Antibody mutations against a Burkholderia Imm33-like domain-containing protein

Target sequence: MVAIAFETLGKYPLHGERVVLSKGEKISWYFFCGGTAEQSRQFKPVHVAHLADVLPEVVRFLKMPPGSGFMIDSAGHEEIWVERDGGIEVMKIER

Starting antibody Fv: VH: QVQLVQSGAEVKKPGSSVKVSCKASGGTSTSRAVHWVRQAPGQGLEWIGRIGTENGKANYNQKFKGRATITADKSTSTAYMELSSLRSEDTAVYYCARGGKLFKLILAYWGQGTLVTVSS VL: QIQLTQSPSSLSASVGDRVTITCSASSSSLFLYWYQQKPGKAPKAWIYYVSNLDSGVPSRFSGSGSGTDYTLTISSLQPEDFATYYCQQLSTNQYTFGGGTKVEIK

Co-folded model of the target and the binder:
């Protein structure tokens, strides 16, 4: 299960962030578009099996560890990172 | 909403130390790092360092390495910043700050600030 | 070691003016943010990842970047835009703030 903010789809940049699960949390990956993080976003659960139909461009990131994030802008430029306790490691993923 | 509540203002003499606390309360999930930023009167923002609250690992601005010590106590959800060998130039408002659950790297939540005055 | 140079350090402009604030970085990165700070208050997150406005930020604000040069633009300055604006970049394990730009309304 992943979470998608469907109302934001079609905007840029496309973001994904994999949170470290806390007690009782079941969804690790969050996908959304645009710059705002909070107030207008409504995340809905989606089975991973359906992710390729909705957001095929994010499927390749699914195996990245908790604390990972990525951003894809409208020109196709990507930033990919792993956050560990507020520190960051910038990385690239081979397509 | 998480709130960051800092300890009260302090007046210190040159050569002494100060330890400022920052307690998280009302907490939904936020990033697991606490940052410290200061602002001298009429001056800009200056990053002091951060601590990861899970592993206790701190990273510092080179300028403060050797004088600043950042610690955290998970059991009380409180982070601390201690600055030693105080000088008049260390007079500033000291803020703690944290990122959110998403967008962890921007400092979205800030404490109210703690004024530290260093004077003889 | 990242260095961020903001210019101008201060400016004074009239309501309705177009205002541009620049931030020159020692390296290019999408981890460039802007904060707004009003006197006596903690900073507020304003622009994420060079160009993305935080929730509640008026659409007259925009951010852009080219190479190592980044801008915050206010298309039509309003009285409530009086504040100091800081750019900030993350590189490696360091958070670096620019020196700030104080915007005053005539």
């Amino acid at each position: 299960m992943v979470a998608i903010a469907f109302e934001t789809l079609g905007k840029y940049p496309l973001h994904g962030e994999r949170v470290v699960l806390s007690k009782g949390e079941k969804i690790s990956w969050y996908f959304f578009c645009g710059g705002t993080a909070e107030q207008s976003r409504q995340f809905k659960p989606v089975h991973v099996a359906h992710l390729a139909d909705v957001l095929p461009e994010v499927v390749r990131f699914l195996k990245m560890p908790p604390g990972s994030g990525f951003m894809i802008d409208s020109a196709g430029h990507e930033e990919i990172w792993v956050e560990r306790d507020g520190g960051i490691e910038v990385m690239k993923i081979e397509r | 909403q998480v709130q960051l509540v800092q300890s009260g203002a302090e007046v210190k003499k040159p050569g002494s130390s100060v330890k400022v606390s920052c307690k998280a309360s009302g907490g939904t999930s936020t990033s697991r790092a606490v940052h410290w930023v200061r602002q001298a009167p009429g001056q800009g923002l200056e990053w002091i360092g951060r601590i990861g609250t899970e592993n206790g690992k701190a990273n510092y601005n080179q300028k403060f390495k050797g004088r600043a010590t950042i610690t955290a106590d998970k059991s009380t959800s409180t982070a601390y910043m201690e600055l030693s060998s105080l000088r008049s130039e260390d007079t500033a408002v000291y803020y703690c700050a944290r990122g959110g659950k998403l967008f962890k790297l921007i400092l979205a939540y800030w404490g109210q600030g703690t004024l530290v005055t260093v004077s003889s | 070691q990242i260095q961020l140079t903001q210019s101008p350090s201060s400016l004074s402009a009239s309501v309705g003016d177009r205002v541009t604030i620049t931030c020159s970085a020692s390296s290019s990165s999408l981890f460039l943010y802007w904060y707004q700070q009003k006197p006596g208050k903690a900073p507020k997150a304003w622009i994420y990842y060079v160009s993305n406005l935080d929730s509640g930020v008026p659409s007259r604000f925009s951010g852009s970047g080219s190479g190592t040069d980044y801008t915050l633009t206010i298309s039509s300055l309003q009285p409530e835009d009086f504040a100091t604006y800081y750019c900030q970049q993350l590189s490696t394990n360091q958070y670096t703030f620019g020196g700030g730009t104080k915007v005053e309304i005539k």

Antibody residues are marked HC (heavy chain) or LC (light chain) and numbered sequentially along each chain; unmarked residues belong to the target. Every structure and binding effect described here is computed, not measured.

The site spans several strands and nearby loops. In the starting design, HC L102 and HC F103 of CDR-H3 cover a largely aromatic patch formed by H15, Y30, F32 and F43. HC L105 and LC F31 cover a hydrophobic patch around W81, I88 and V90. HC K101 and HC K104 form salt bridges with E25 and E83, respectively.

1. Problem: How does LC L90E, in CDR-L3, compare with the start? Solution: It ranks far lower. The leucine has no steady target contact, yet the glutamate variant cannot be placed reliably on the target. A charge here may disturb the packing that supports the binding loops.

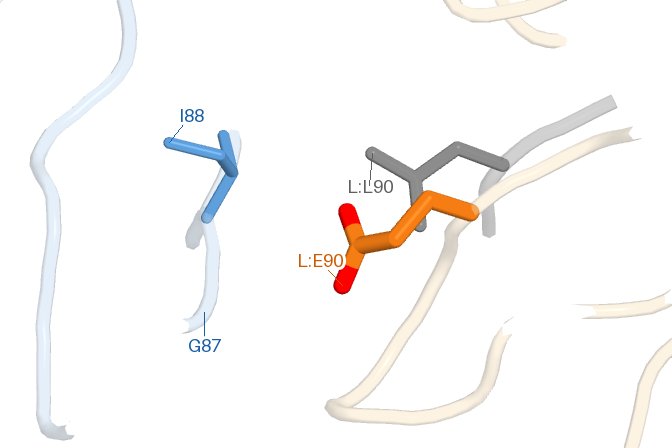
LC L90E is shown near G87 and I88, with the old side chain gray, the new one orange and target residues blue. Only one of the repeated predictions is pictured each time, with dashes for its possible hydrogen bonds; a bond that most other predictions lack is treated as absent in the text.

2. Problem: What does LC T92F do in the same loop? Solution: The rank is about the same, and the start remains the running best. Threonine only grazes I88, and phenylalanine finds no lasting partner. A new contact between LC N93 and G87 may offset those CDR-H3 loses with F32 and H15.

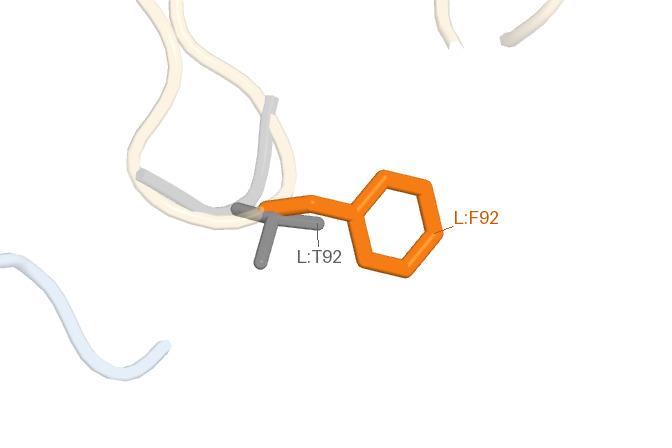
LC T92F is shown with no target residue close enough to draw.

3. Problem: How does LC D54A, in CDR-L2, fare? Solution: It is superior by the score and becomes the running best. Aspartate only brushes T36, and alanine makes no steady contact, but the pose shifts. HC F103 reaches E38, HC K104 meets W81, and the LC S28 backbone hydrogen-bonds to K92, while some packing against F32, H15 and W81 is lost. The benefit probably comes from this repositioning or from removing an unpaired charge.

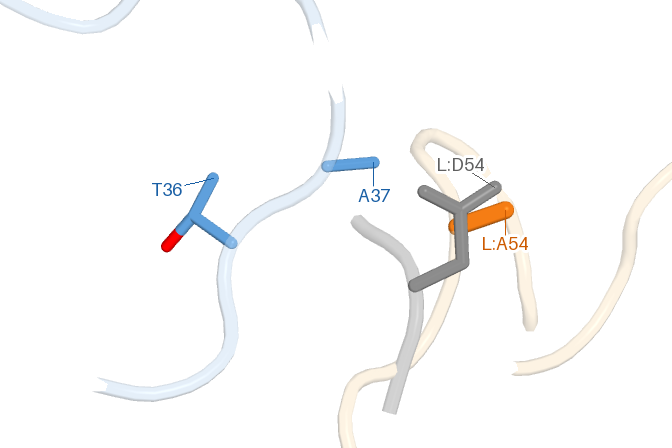
LC D54A is shown near T36 and A37.

4. Problem: Where does LC T92S rank? Solution: Far lower than the running best. In the shifted pose, threonine rests against E89 and hydrogen-bonds to the V90 backbone. Serine keeps neither contact, and LC S28 loses its bonds to K92. Both side chains have a hydroxyl, so threonine's methyl group may be what holds it in place. Phenylalanine is tolerated in step 2, but in a pose that lacks these contacts.

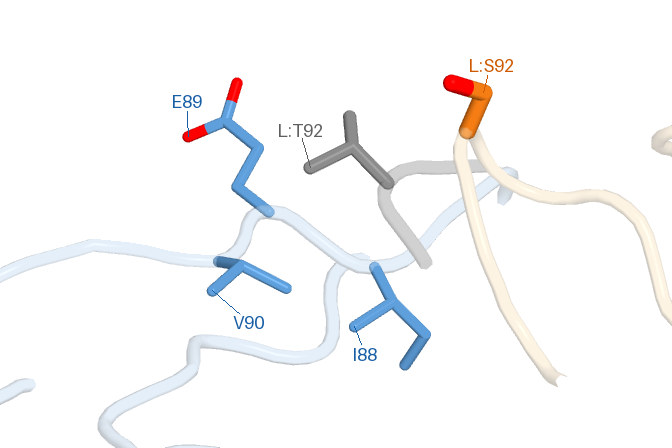
LC T92S is shown with I88, E89 and V90.

5. Problem: What follows from HC F103V, in CDR-H3? Solution: The variant is far inferior by the score. Phenylalanine lies against F32, A37 and E38, with its backbone hydrogen-bonded to E17. Valine yields no dependable pose, which suggests that a short, branched side chain cannot fill the ring's space.

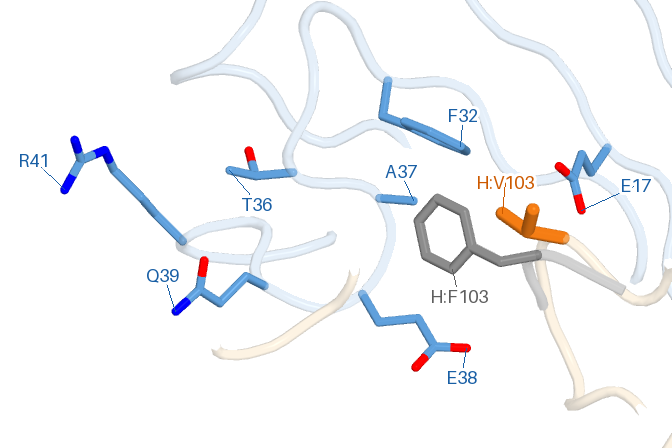
HC F103V is shown among residues including E17, F32, A37 and E38.

6. Problem: How does the design respond to HC N59D, in CDR-H2? Solution: It ranks much lower. Asparagine skims G86 and G87, while aspartate has no steady contact. Hydrogen bonds from LC S29 to E79 and LC Y49 to E17 also disappear. The two side chains are similar in size, so repulsion from the acidic stretch around D85 is a plausible cause.

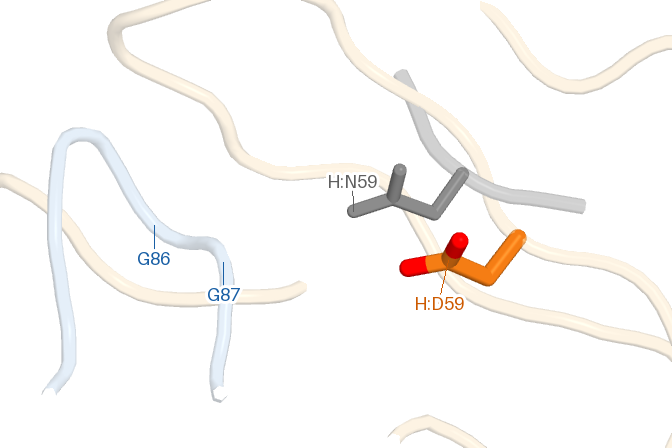
HC N59D is shown beside G86 and G87.

7. Problem: What is the effect of HC K101N, in CDR-H3? Solution: Its rank is far lower. Lysine leans on V19 and forms a salt bridge with E25; with asparagine, the pose is uncertain. The shorter, neutral side chain probably lacks both the reach and the charge for this spot.

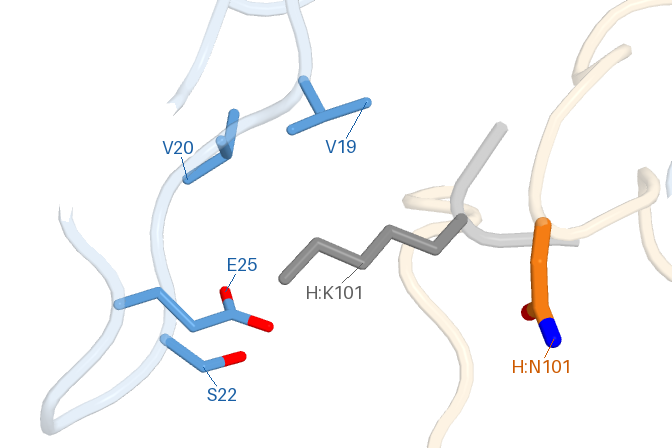
HC K101N is laid onto the earlier design's pose, near V19, V20, S22 and E25.

8. Problem: How does HC R32M, in CDR-H1, compare? Solution: It ranks higher and joins LC D54A in the running best. Arginine touches V20, whereas methionine has no consistent partner, so the contacts do not explain the gain. Holding an unpaired charge against a nonpolar residue may be costly.

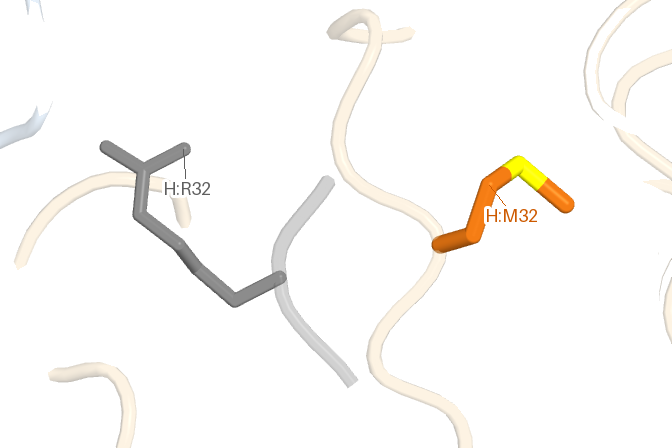
HC R32M is shown with the old binder laid onto the new pose and no target residue close enough to draw.

9. Problem: What happens with LC L30Q, in CDR-L1? Solution: It is roughly level by the score and is not kept. Glutamine preserves leucine's packing against M71 and D73 and its backbone hydrogen bond to E79, giving up only the packing against E79. The position seems able to accept a polar side chain of similar bulk.

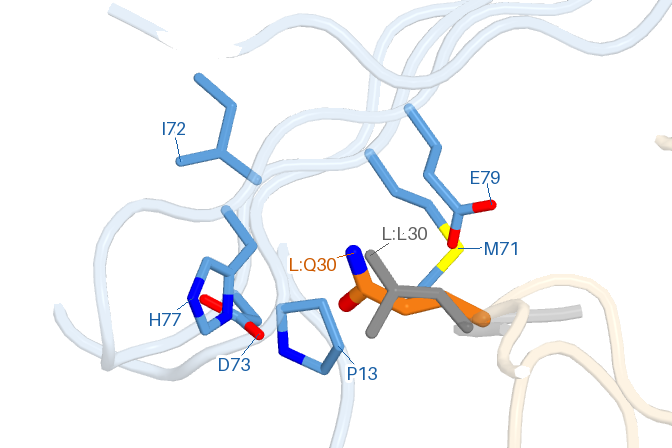
LC L30Q is shown among residues including M71, D73, H77 and E79.

10. Problem: Where does LC N52R, in CDR-L2, place? Solution: Lower than the running best. Asparagine sits against G34 and G35 and hydrogen-bonds to the G35 backbone. Arginine touches P13 and G34 but leaves G35, suggesting that a long, charged side chain fits this glycine loop less closely.

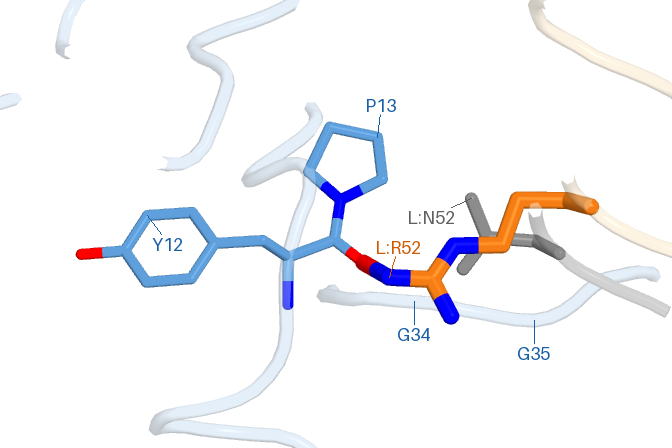
LC N52R is shown with Y12, P13, G34 and G35.

11. Problem: What about LC N52F at the same position? Solution: It about ties with the running best, which stays. The ring cannot make asparagine's hydrogen bond, but it remains on G34 and G35 and extends over T36, A37 and S40. This broader packing, which arginine lacks, may make up for the bond.

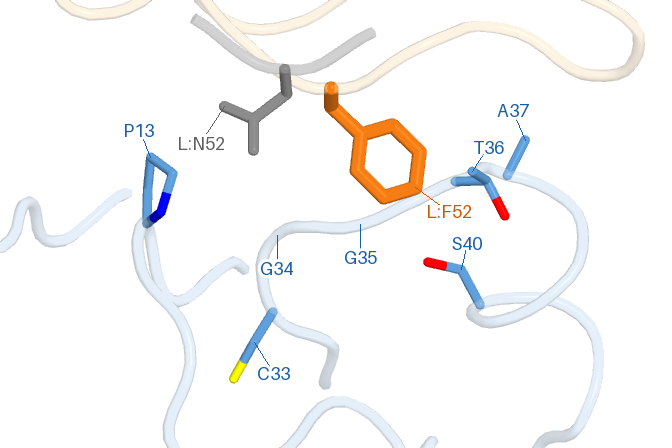
LC N52F is shown among residues including G34, G35, T36, A37 and S40.

12. Problem: How does LC N93W, in CDR-L3, fare? Solution: The rank hardly moves, and the mutation is not carried forward. Tryptophan keeps the backbone-to-backbone hydrogen bond with I88 and trades asparagine's side-chain bond to that residue for packing against R84, D85 and G87. LC N52 also loses its bond to G35. Gains and losses appear to cancel.

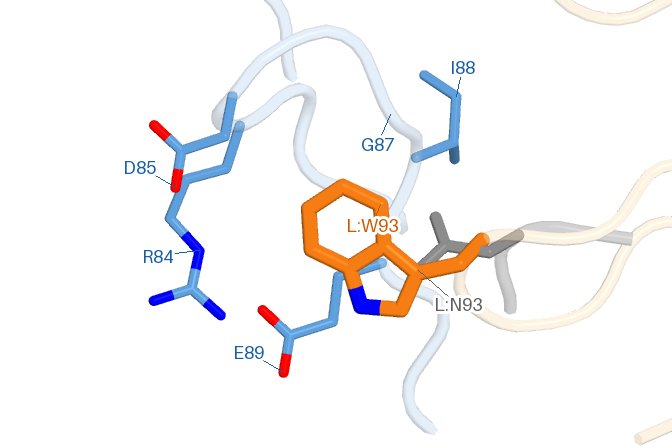
LC N93W is shown with R84, D85, G87, I88 and E89.

13. Problem: What does LC S29N do in CDR-L1? Solution: By the score, it is far inferior. Serine hydrogen-bonds to E79, which asparagine only grazes. LC S28 also loses a bond to K92, and LC L90 comes off V90. The spacing here may suit a short hydroxyl, with the larger amide displacing its neighbors.

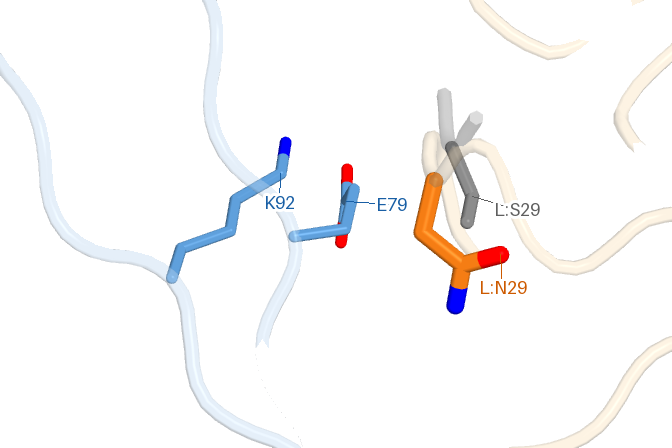
LC S29N is shown with E79 and K92.

14. Problem: How does the framework mutation LC Y48A compare? Solution: It ranks higher and enters the running best. Tyrosine lies on G35 and T36, while alanine has no steady contact. HC F103 regains H15, and LC N52 loses its bond to G35. Removing the ring may give the target loop and CDR-H3 room to settle together.

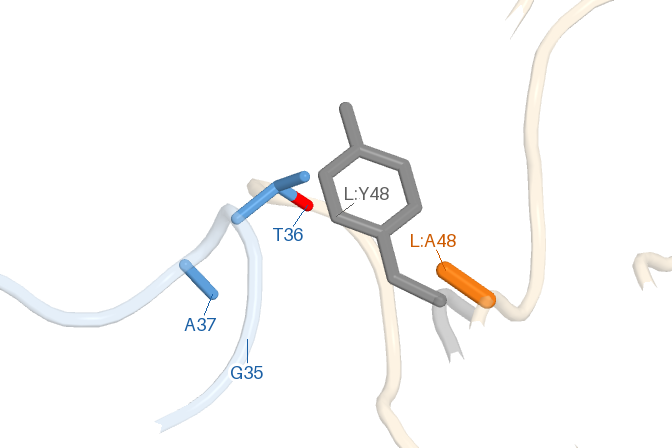
LC Y48A is shown near G35, T36 and A37.

15. Problem: What results from HC M32R, which restores the starting residue? Solution: The design is inferior by the score, so methionine stays. Arginine recovers the V20 contact that methionine lacks, but HC R50, HC T53 and HC N59 lose contacts with G86, E83 and G87, respectively. This agrees with step 8 and suggests that arginine interferes with the seating of CDR-H2.

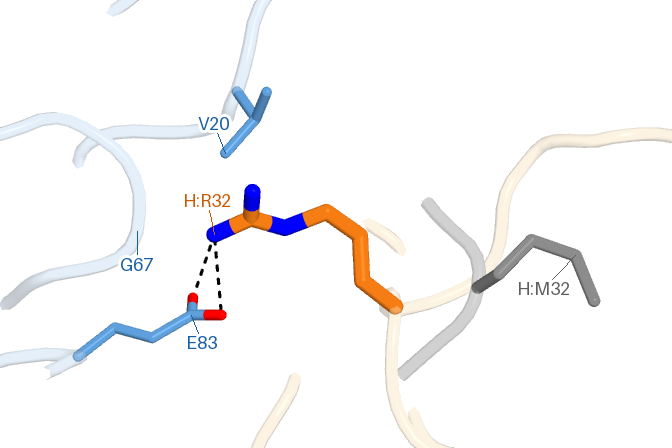
HC M32R is shown with V20, G67 and E83.

16. Problem: Where does HC L105R, in CDR-H3, rank? Solution: Much lower. Arginine keeps leucine's contacts with W81 and I88 and adds a hydrogen bond to the G67 backbone, but HC R50 loses its salt bridge with E83 and HC T53 its backbone bond to the same residue. Placing a charge on this hydrophobic patch probably costs more than the new bonding returns.

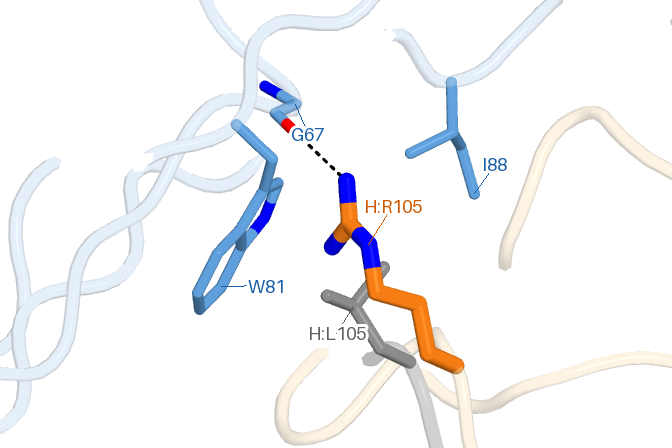
HC L105R is shown with G67, W81 and I88.

17. Problem: What is the effect of LC F31I, in CDR-L1? Solution: It ranks lower. Phenylalanine spans M71, E79, W81 and V90, whereas isoleucine reaches only V90. Hydrophobicity alone seems insufficient without the breadth of the ring.

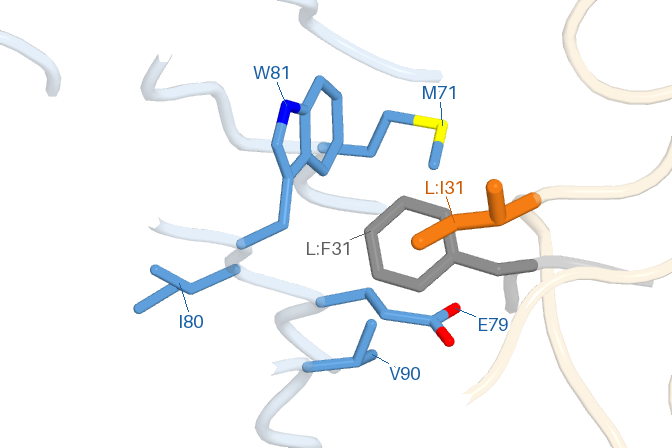
LC F31I is shown with M71, E79, I80, W81 and V90.

The best design overall carries LC D54A, HC R32M and LC Y48A. It ranks far higher than the start, and its interface is predicted with confidence.

Final sequence: VH: QVQLVQSGAEVKKPGSSVKVSCKASGGTSTSMAVHWVRQAPGQGLEWIGRIGTENGKANYNQKFKGRATITADKSTSTAYMELSSLRSEDTAVYYCARGGKLFKLILAYWGQGTLVTVSS VL: QIQLTQSPSSLSASVGDRVTITCSASSSSLFLYWYQQKPGKAPKAWIAYVSNLASGVPSRFSGSGSGTDYTLTISSLQPEDFATYYCQQLSTNQYTFGGGTKVEIK

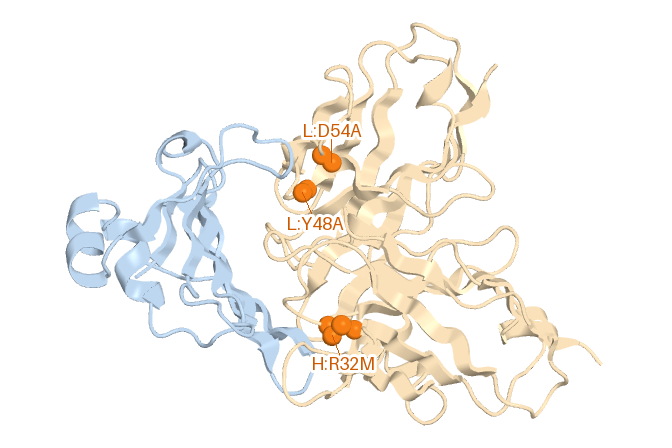
The final complex has the target in pale blue, the antibody in pale orange and the side chains that differ from the start as orange spheres.

Against this target, the predictions favor a hydrophobic center: aromatic rings at HC F103, near H15 and F32, and at LC F31, near M71 and W81, with an uncharged side chain at HC L105 against W81 and I88. HC L102 also covers the aromatic patch, though no step tests it.

Around that center, they favor polar groups of suitable reach and charge: the long, positive HC K101 at E25, the small hydroxyl of LC S29 at E79, and LC T92 at the V90 backbone. The final model also pairs HC R50 with E83 and HC K57 with D85, both untested. LC L30, LC N52 and LC N93 each tolerate a substitute that keeps or extends much of the packing.

Predicted binding suffers with acids in place of HC N59 or LC L90, and with arginine in place of HC M32, HC L105 or LC N52. Beside the G35 to A37 loop, the predictions favor the small, neutral LC A48 and LC A54. None of the retained mutations makes a steady target contact itself, so their likely role is to let the rest of the interface fit better.